The target was a hemerythrin-like domain-containing protein from Betaproteobacteria.

Target sequence: MIEWTPALSTGVALLDEHHKAIFQWLAELESATIDERTLFGVYAITRLKHYMREHFAAEEALMKAAGYPDLAAHMAEHAEFRAKLAELQLKSIGQDISIDTVRFLRGWLTNHISKTDMAYVPYLKS

Starting nanobody, numbered sequentially along the chain: QVQLVESGGGLVQAGGSLRLSCAASGFTISNYDMAWFRRAPGKEREFVAAIWEDGGSTFYADSVKGRFTISRDHAKNTVSLQMNSLRPEDTAVYYCAAPKKPGLLIFRPSKWDYWGQGTRVTVSA

All structures and outcomes here were computational predictions, untested by experiment.

## Variant 1: W52F

In the binder's CDR2, W52 lay against target T46 and R47. With W52F, predicted binding was essentially unchanged. The smaller ring kept only R47, and binder E53 lost its salt bridge to that residue, apparently at little cost. W52 stayed.

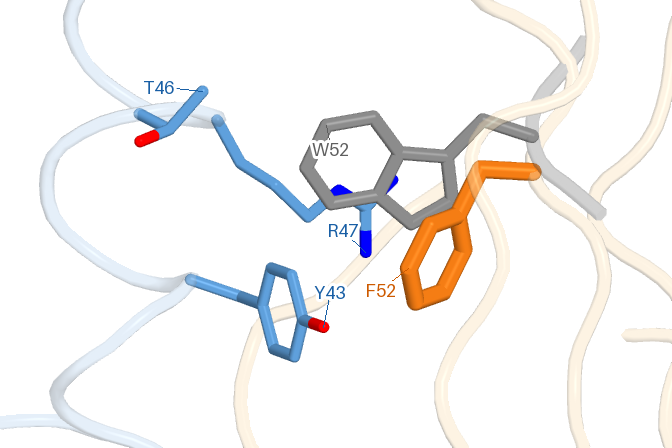
W52F beside target Y43, T46 and R47, with the old side chain gray, the new one orange and target residues blue. Dashes in these pictures mark polar contacts in a single prediction; a bond that most other predictions lack is treated as absent in the text.

## Variant 2: L104I

L104I altered a CDR3 leucine nestled among target W25, L29, A44 and R47. Predicted affinity held about steady. Isoleucine still touched W25 and A44 and kept a backbone hydrogen bond to target E28, which seemingly sufficed. L104 was retained.

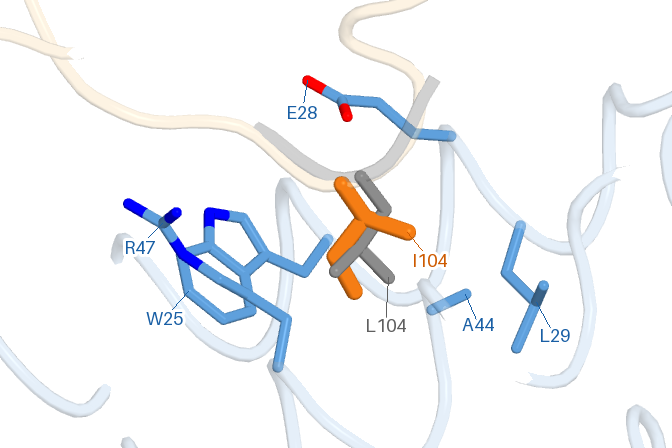
L104I among target W25, E28, L29, A44 and R47.

## Variant 3: P102W and K111H

Binder P102 touched target W25 and bonded to it through the backbone, while binder K111 formed a salt bridge with target E28. Together, P102W and K111H were predicted to impair binding. No reliable pose emerged, so added bulk and lost charge both remained possible causes.

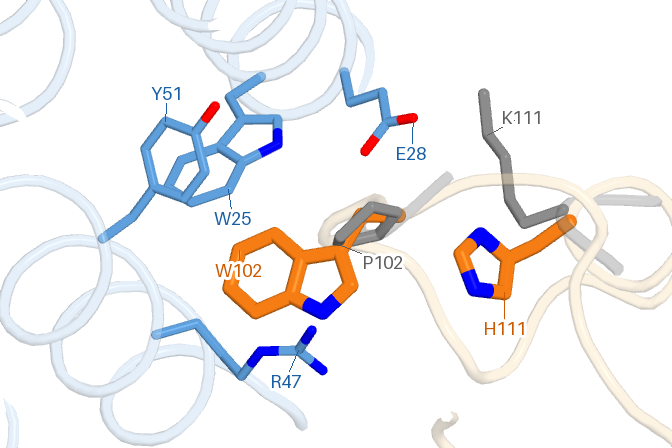
P102W and K111H with target W25, E28, R47 and Y51.

## Variant 4: D33N and I106T

D33N neutralized the CDR1 salt-bridge partner of target R47, and I106T put a polar residue where isoleucine had met target F40. Predicted affinity decreased sharply. The binder's placement was uncertain, and losing either the charge pair or the hydrophobic contact could have been responsible.

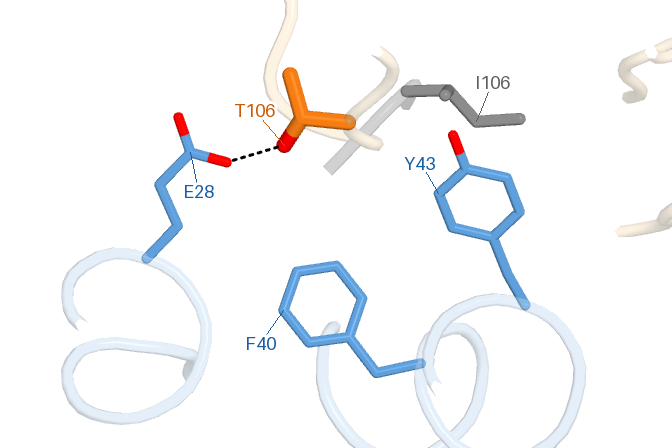
I106T near target E28, F40 and Y43.

## Variant 5: F107I and R108Q

Binder F107 rested on target L39 and F40, while its neighbor R108 paired with target E36 and hydrogen-bonded to the backbone of target S31. With F107I and R108Q, predicted binding was reduced. The complex was too uncertain to interpret.

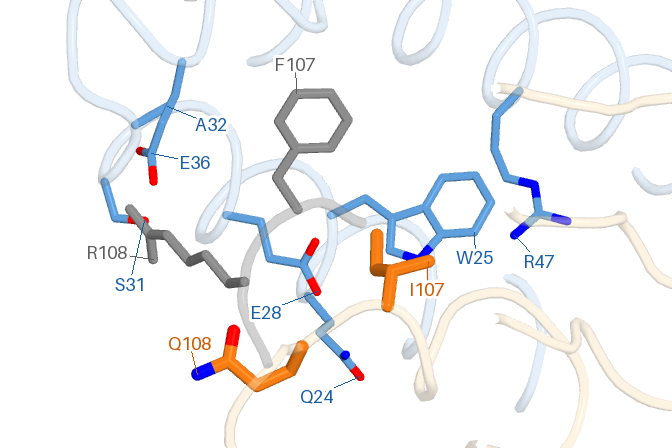
F107I and R108Q laid onto the earlier pose, with target residues including E28, S31 and E36.

## Variant 6: R108Q

R108Q alone replaced the arginine that held target S31 and E36. Predicted affinity decreased, again without a dependable pose. This mutation was thus harmful even without F107I, probably because glutamine is shorter and cannot form a salt bridge.

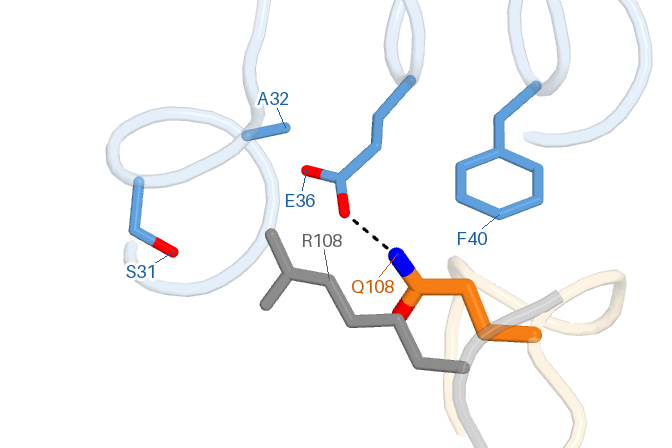
R108Q near target S31, A32, E36 and F40.

## Variant 7: G103S

G103S added a small side chain to a glycine whose backbone bonded to target R47. Predicted binding was improved, and this became the working design.

The serine hydrogen-bonded to target E28 instead, perhaps anchoring the loop better. Binder W52 gained contact with target Y43, and binder P102 a backbone bond to target Q24. In exchange, the binder lost P102's packing against target W25, L105's backbone bond to target E28 and I106's contact with target F40.

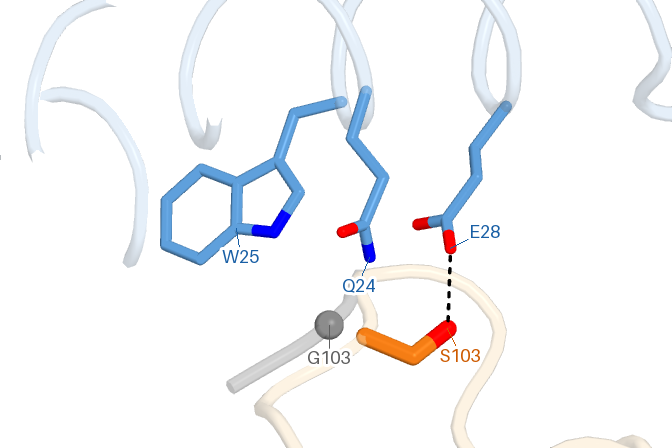
G103S beside target Q24, W25 and E28.

## Variant 8: L105N and F107H

Binder L105 touched target E28 and F40, and binder F107 covered target L39 and F40. Making both more polar, through L105N and F107H, was predicted to impair binding severely. The asparagine only grazed the target, and binder P102 lost its backbone bonds, although the histidine bonded to target E36 and still met F40. Poorer hydrophobic cover was plausible, but neither mutation was tested alone.

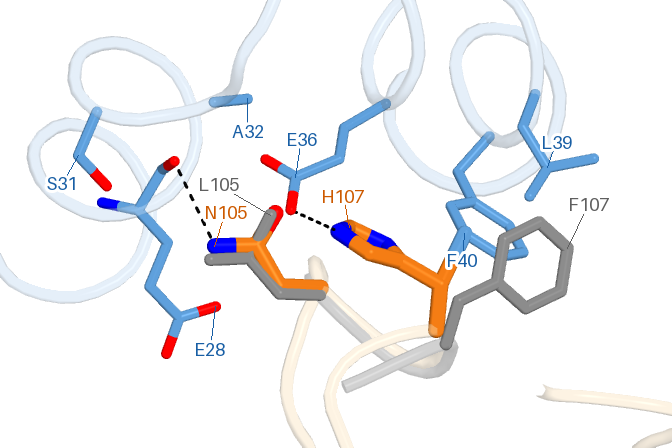
L105N and F107H with target E28, S31, A32, E36, L39 and F40.

## Variant 9: F59M

F59M replaced a CDR2 ring that leaned on target Y43. Predicted affinity decreased. Methionine reached the same tyrosine, so the contacts did not explain the result, though a flat, rigid ring may have fitted better.

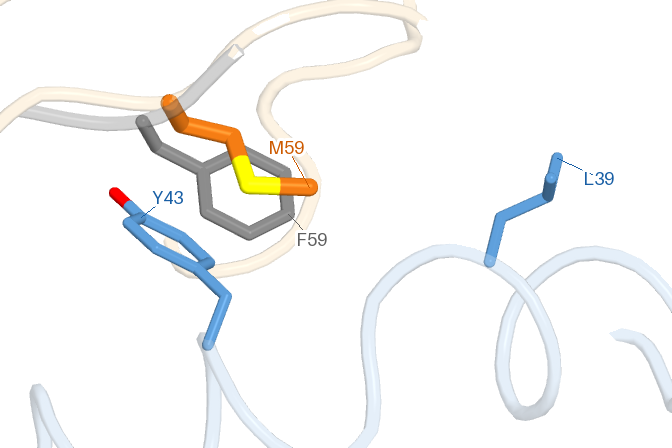
F59M near target L39 and Y43.

## Variant 10: E53R and S57N

Binder E53 by now only brushed target R47, and binder S57 had no lasting partner. E53R and S57N together increased predicted affinity, and both entered the working design. The contacts offered no explanation: R53 sat near the like charge of target R47, and N57 still lacked a steady contact. Neither mutation could be credited separately.

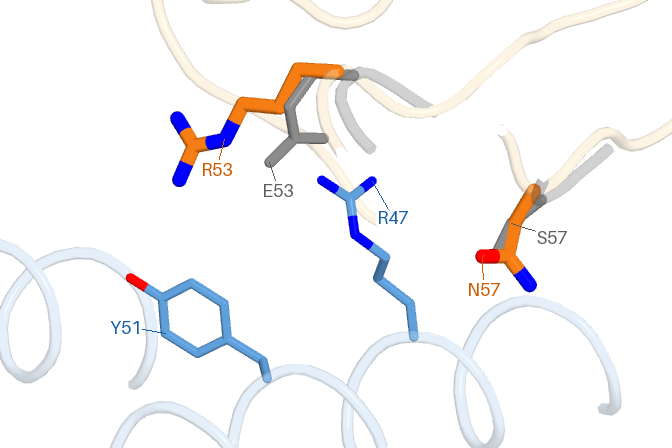
E53R and S57N with target R47 and Y51.

## Variant 11: P102G

The backbone of binder P102 hydrogen-bonded to target Q24 and W25. P102G reduced predicted binding. Both bonds survived, suggesting that proline's rigidity had helped hold the loop in shape.

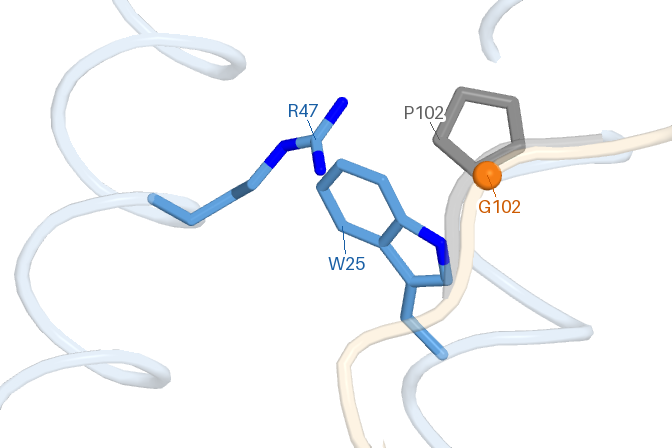
P102G near target W25 and R47.

## Variant 12: L105F

L105F enlarged the residue lying against target E28 and F40. It was predicted to impair binding. The ring kept both partners and added target A32, so lost contacts were not the explanation; leucine's shape may simply have suited the space better.

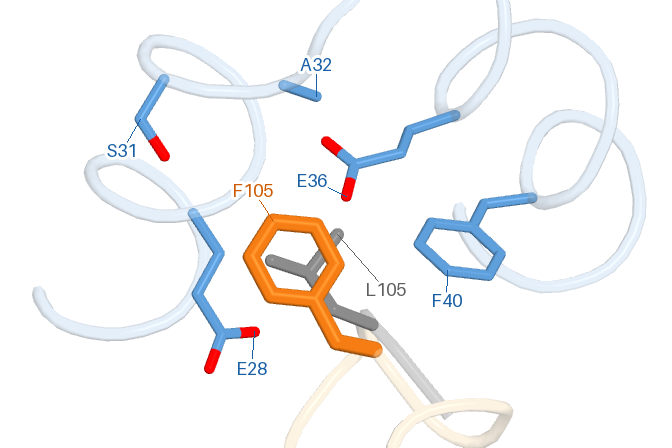
L105F among target E28, S31, A32, E36 and F40.

## Variant 13: L104W

L104W placed a much larger residue in the site lined by target W25, L29, A44 and R47. Predicted affinity decreased steeply. Tryptophan reached target L48 but lost L29, and binder P102 lost both backbone bonds. Since isoleucine had been tolerated, excess bulk probably displaced the loop.

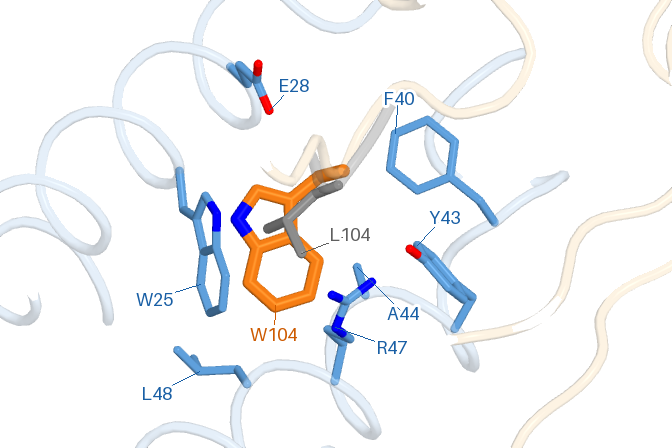
L104W with target residues including W25, A44, R47 and L48.

## Variant 14: F59P

F59P exchanged the ring against target Y43 for proline. Predicted binding was reduced. Proline still touched Y43, but binder W52 lost a hydrogen bond to it, along with contacts to target T46 and H50. Besides removing the aromatic ring, proline may have distorted CDR2.

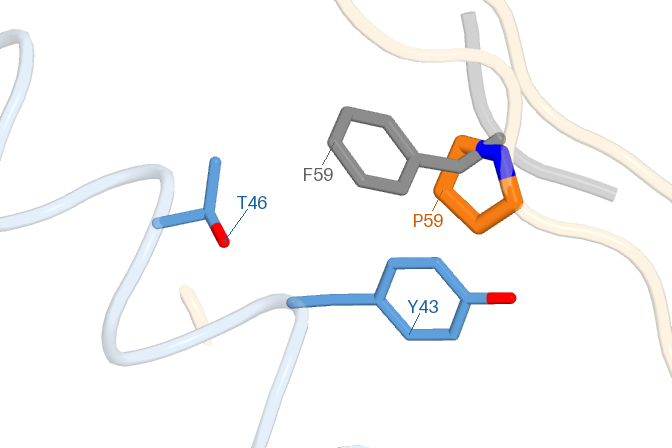
P59, from the F59P mutation, near target Y43 and T46.

## Variant 15: W52Y

Binder W52 spanned target Y43, T46, R47 and H50 and hydrogen-bonded to Y43. With W52Y, predicted affinity decreased. Tyrosine kept only the packing against Y43 and R47. The earlier W52F may have been tolerated because tryptophan had less contact to lose in the starting design.

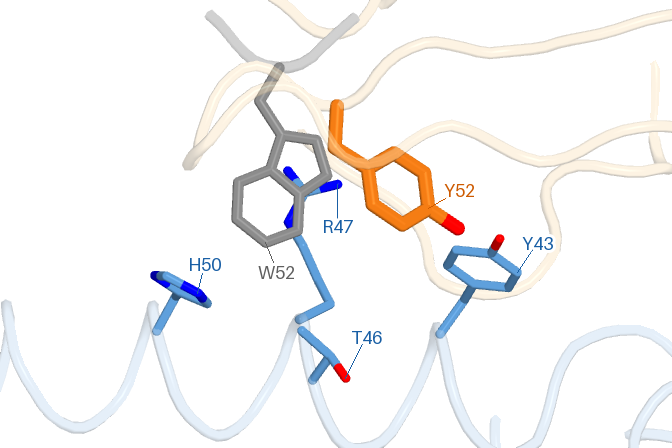
W52Y beside target Y43, T46, R47 and H50.

## Variant 16: F107M

F107M swapped the ring on target L39 and F40 for a flexible hydrophobic chain. It was predicted to improve binding and joined the working design. Methionine lay against target E36 and F40. Binder I106, F59 and framework F47 also gained contact with F40, while binder L105 lost it. The slimmer side chain probably let its neighbors close around this target ring.

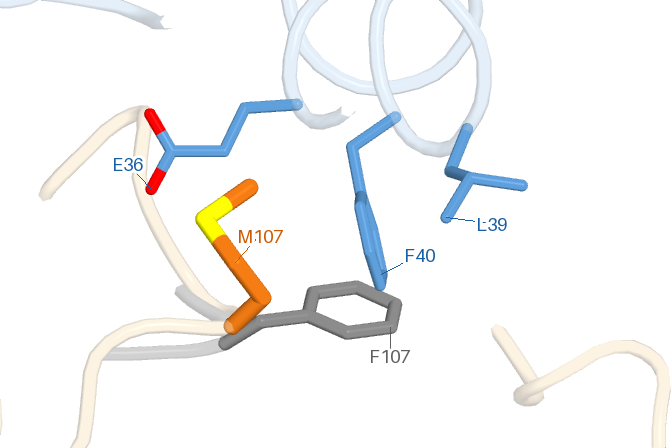
F107M beside target E36, L39 and F40.

## Variant 17: D33Q and F59Y

Binder D33 formed a salt bridge with target R47, and binder F59 touched target F40 and Y43. With D33Q and F59Y, predicted binding was greatly reduced. Glutamine offered R47 only a hydrogen bond, the new tyrosine and binder F47 missed F40, and binder W52 lost part of its grip. Both variants that neutralized D33 fared badly, hinting that its charge mattered, but each carried a second mutation.

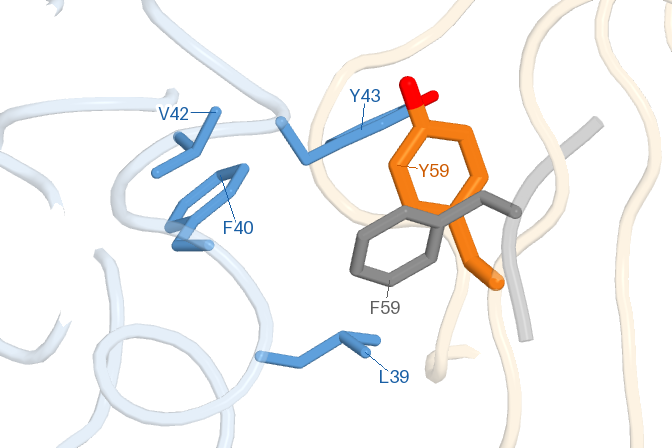
F59Y near target L39, F40, V42 and Y43.

## Variant 18: D54Y

D54Y replaced a CDR2 aspartate that only skimmed target H50. A large decrease in predicted affinity followed. The tyrosine met target Y51 and binder L105 regained target F40, but binder F47 and F59 left F40, and binder W52 lost its bond to target Y43. Accommodating the ring may have shifted the whole binder.

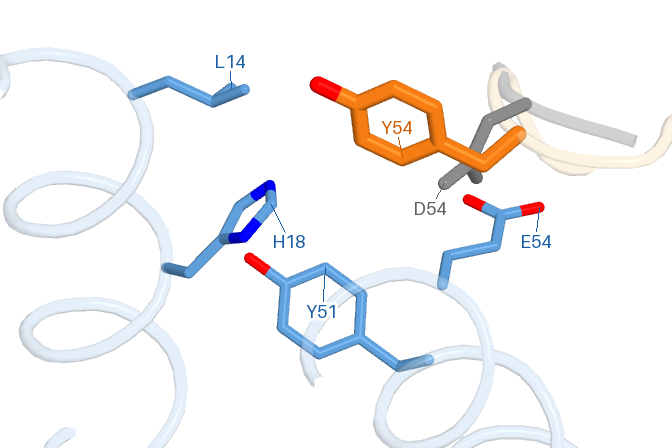
D54Y, with the old binder laid onto the new pose, near target L14, H18, Y51 and E54.

## What the predictions favored

The best design carried E53R, S57N, G103S and F107M. Its predicted binding was greatly improved over the start, and its interface was modelled with confidence.

Final sequence: QVQLVESGGGLVQAGGSLRLSCAASGFTISNYDMAWFRRAPGKEREFVAAIWRDGGNTFYADSVKGRFTISRDHAKNTVSLQMNSLRPEDTAVYYCAAPKKPSLLIMRPSKWDYWGQGTRVTVSA

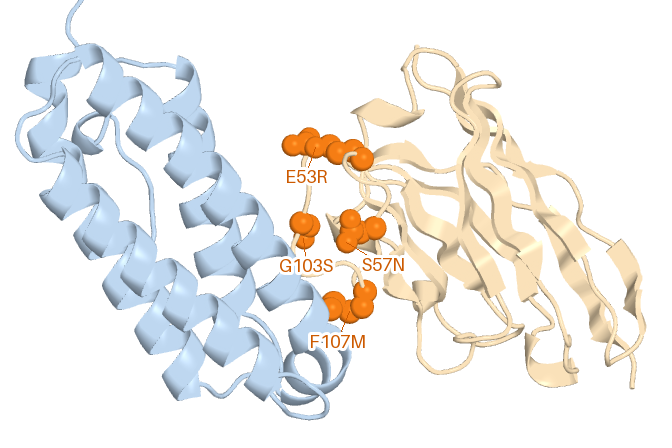
The final complex, with the target pale blue, the binder pale orange and side chains that differ from the start as orange spheres.

The predictions favored medium-sized hydrophobic side chains in CDR3: leucine or isoleucine at 104 against target W25 and A44, leucine at 105, and I106 and M107 around target F40. In CDR2 they favored tryptophan at 52 and phenylalanine at 59, both against target Y43. Binder R53 and N57 helped as a pair, for unclear reasons.

Around this core, the preferred binder met target charges with complementary partners: R108 for target E36, S103 and K111 for target E28, and D33 for target R47. Single mutations supported R108 and S103, whereas K111 and D33 were changed only in pairs. Proline was preferred at binder position 102.

Changes to avoid in the binder included bulky rings at 54, 104 and 105, glycine at 102, loss of the ring at 59 and loss of the charge at 108. Less certainly, the predictions also disfavored neutralizing D33 or making positions 105 to 107 polar.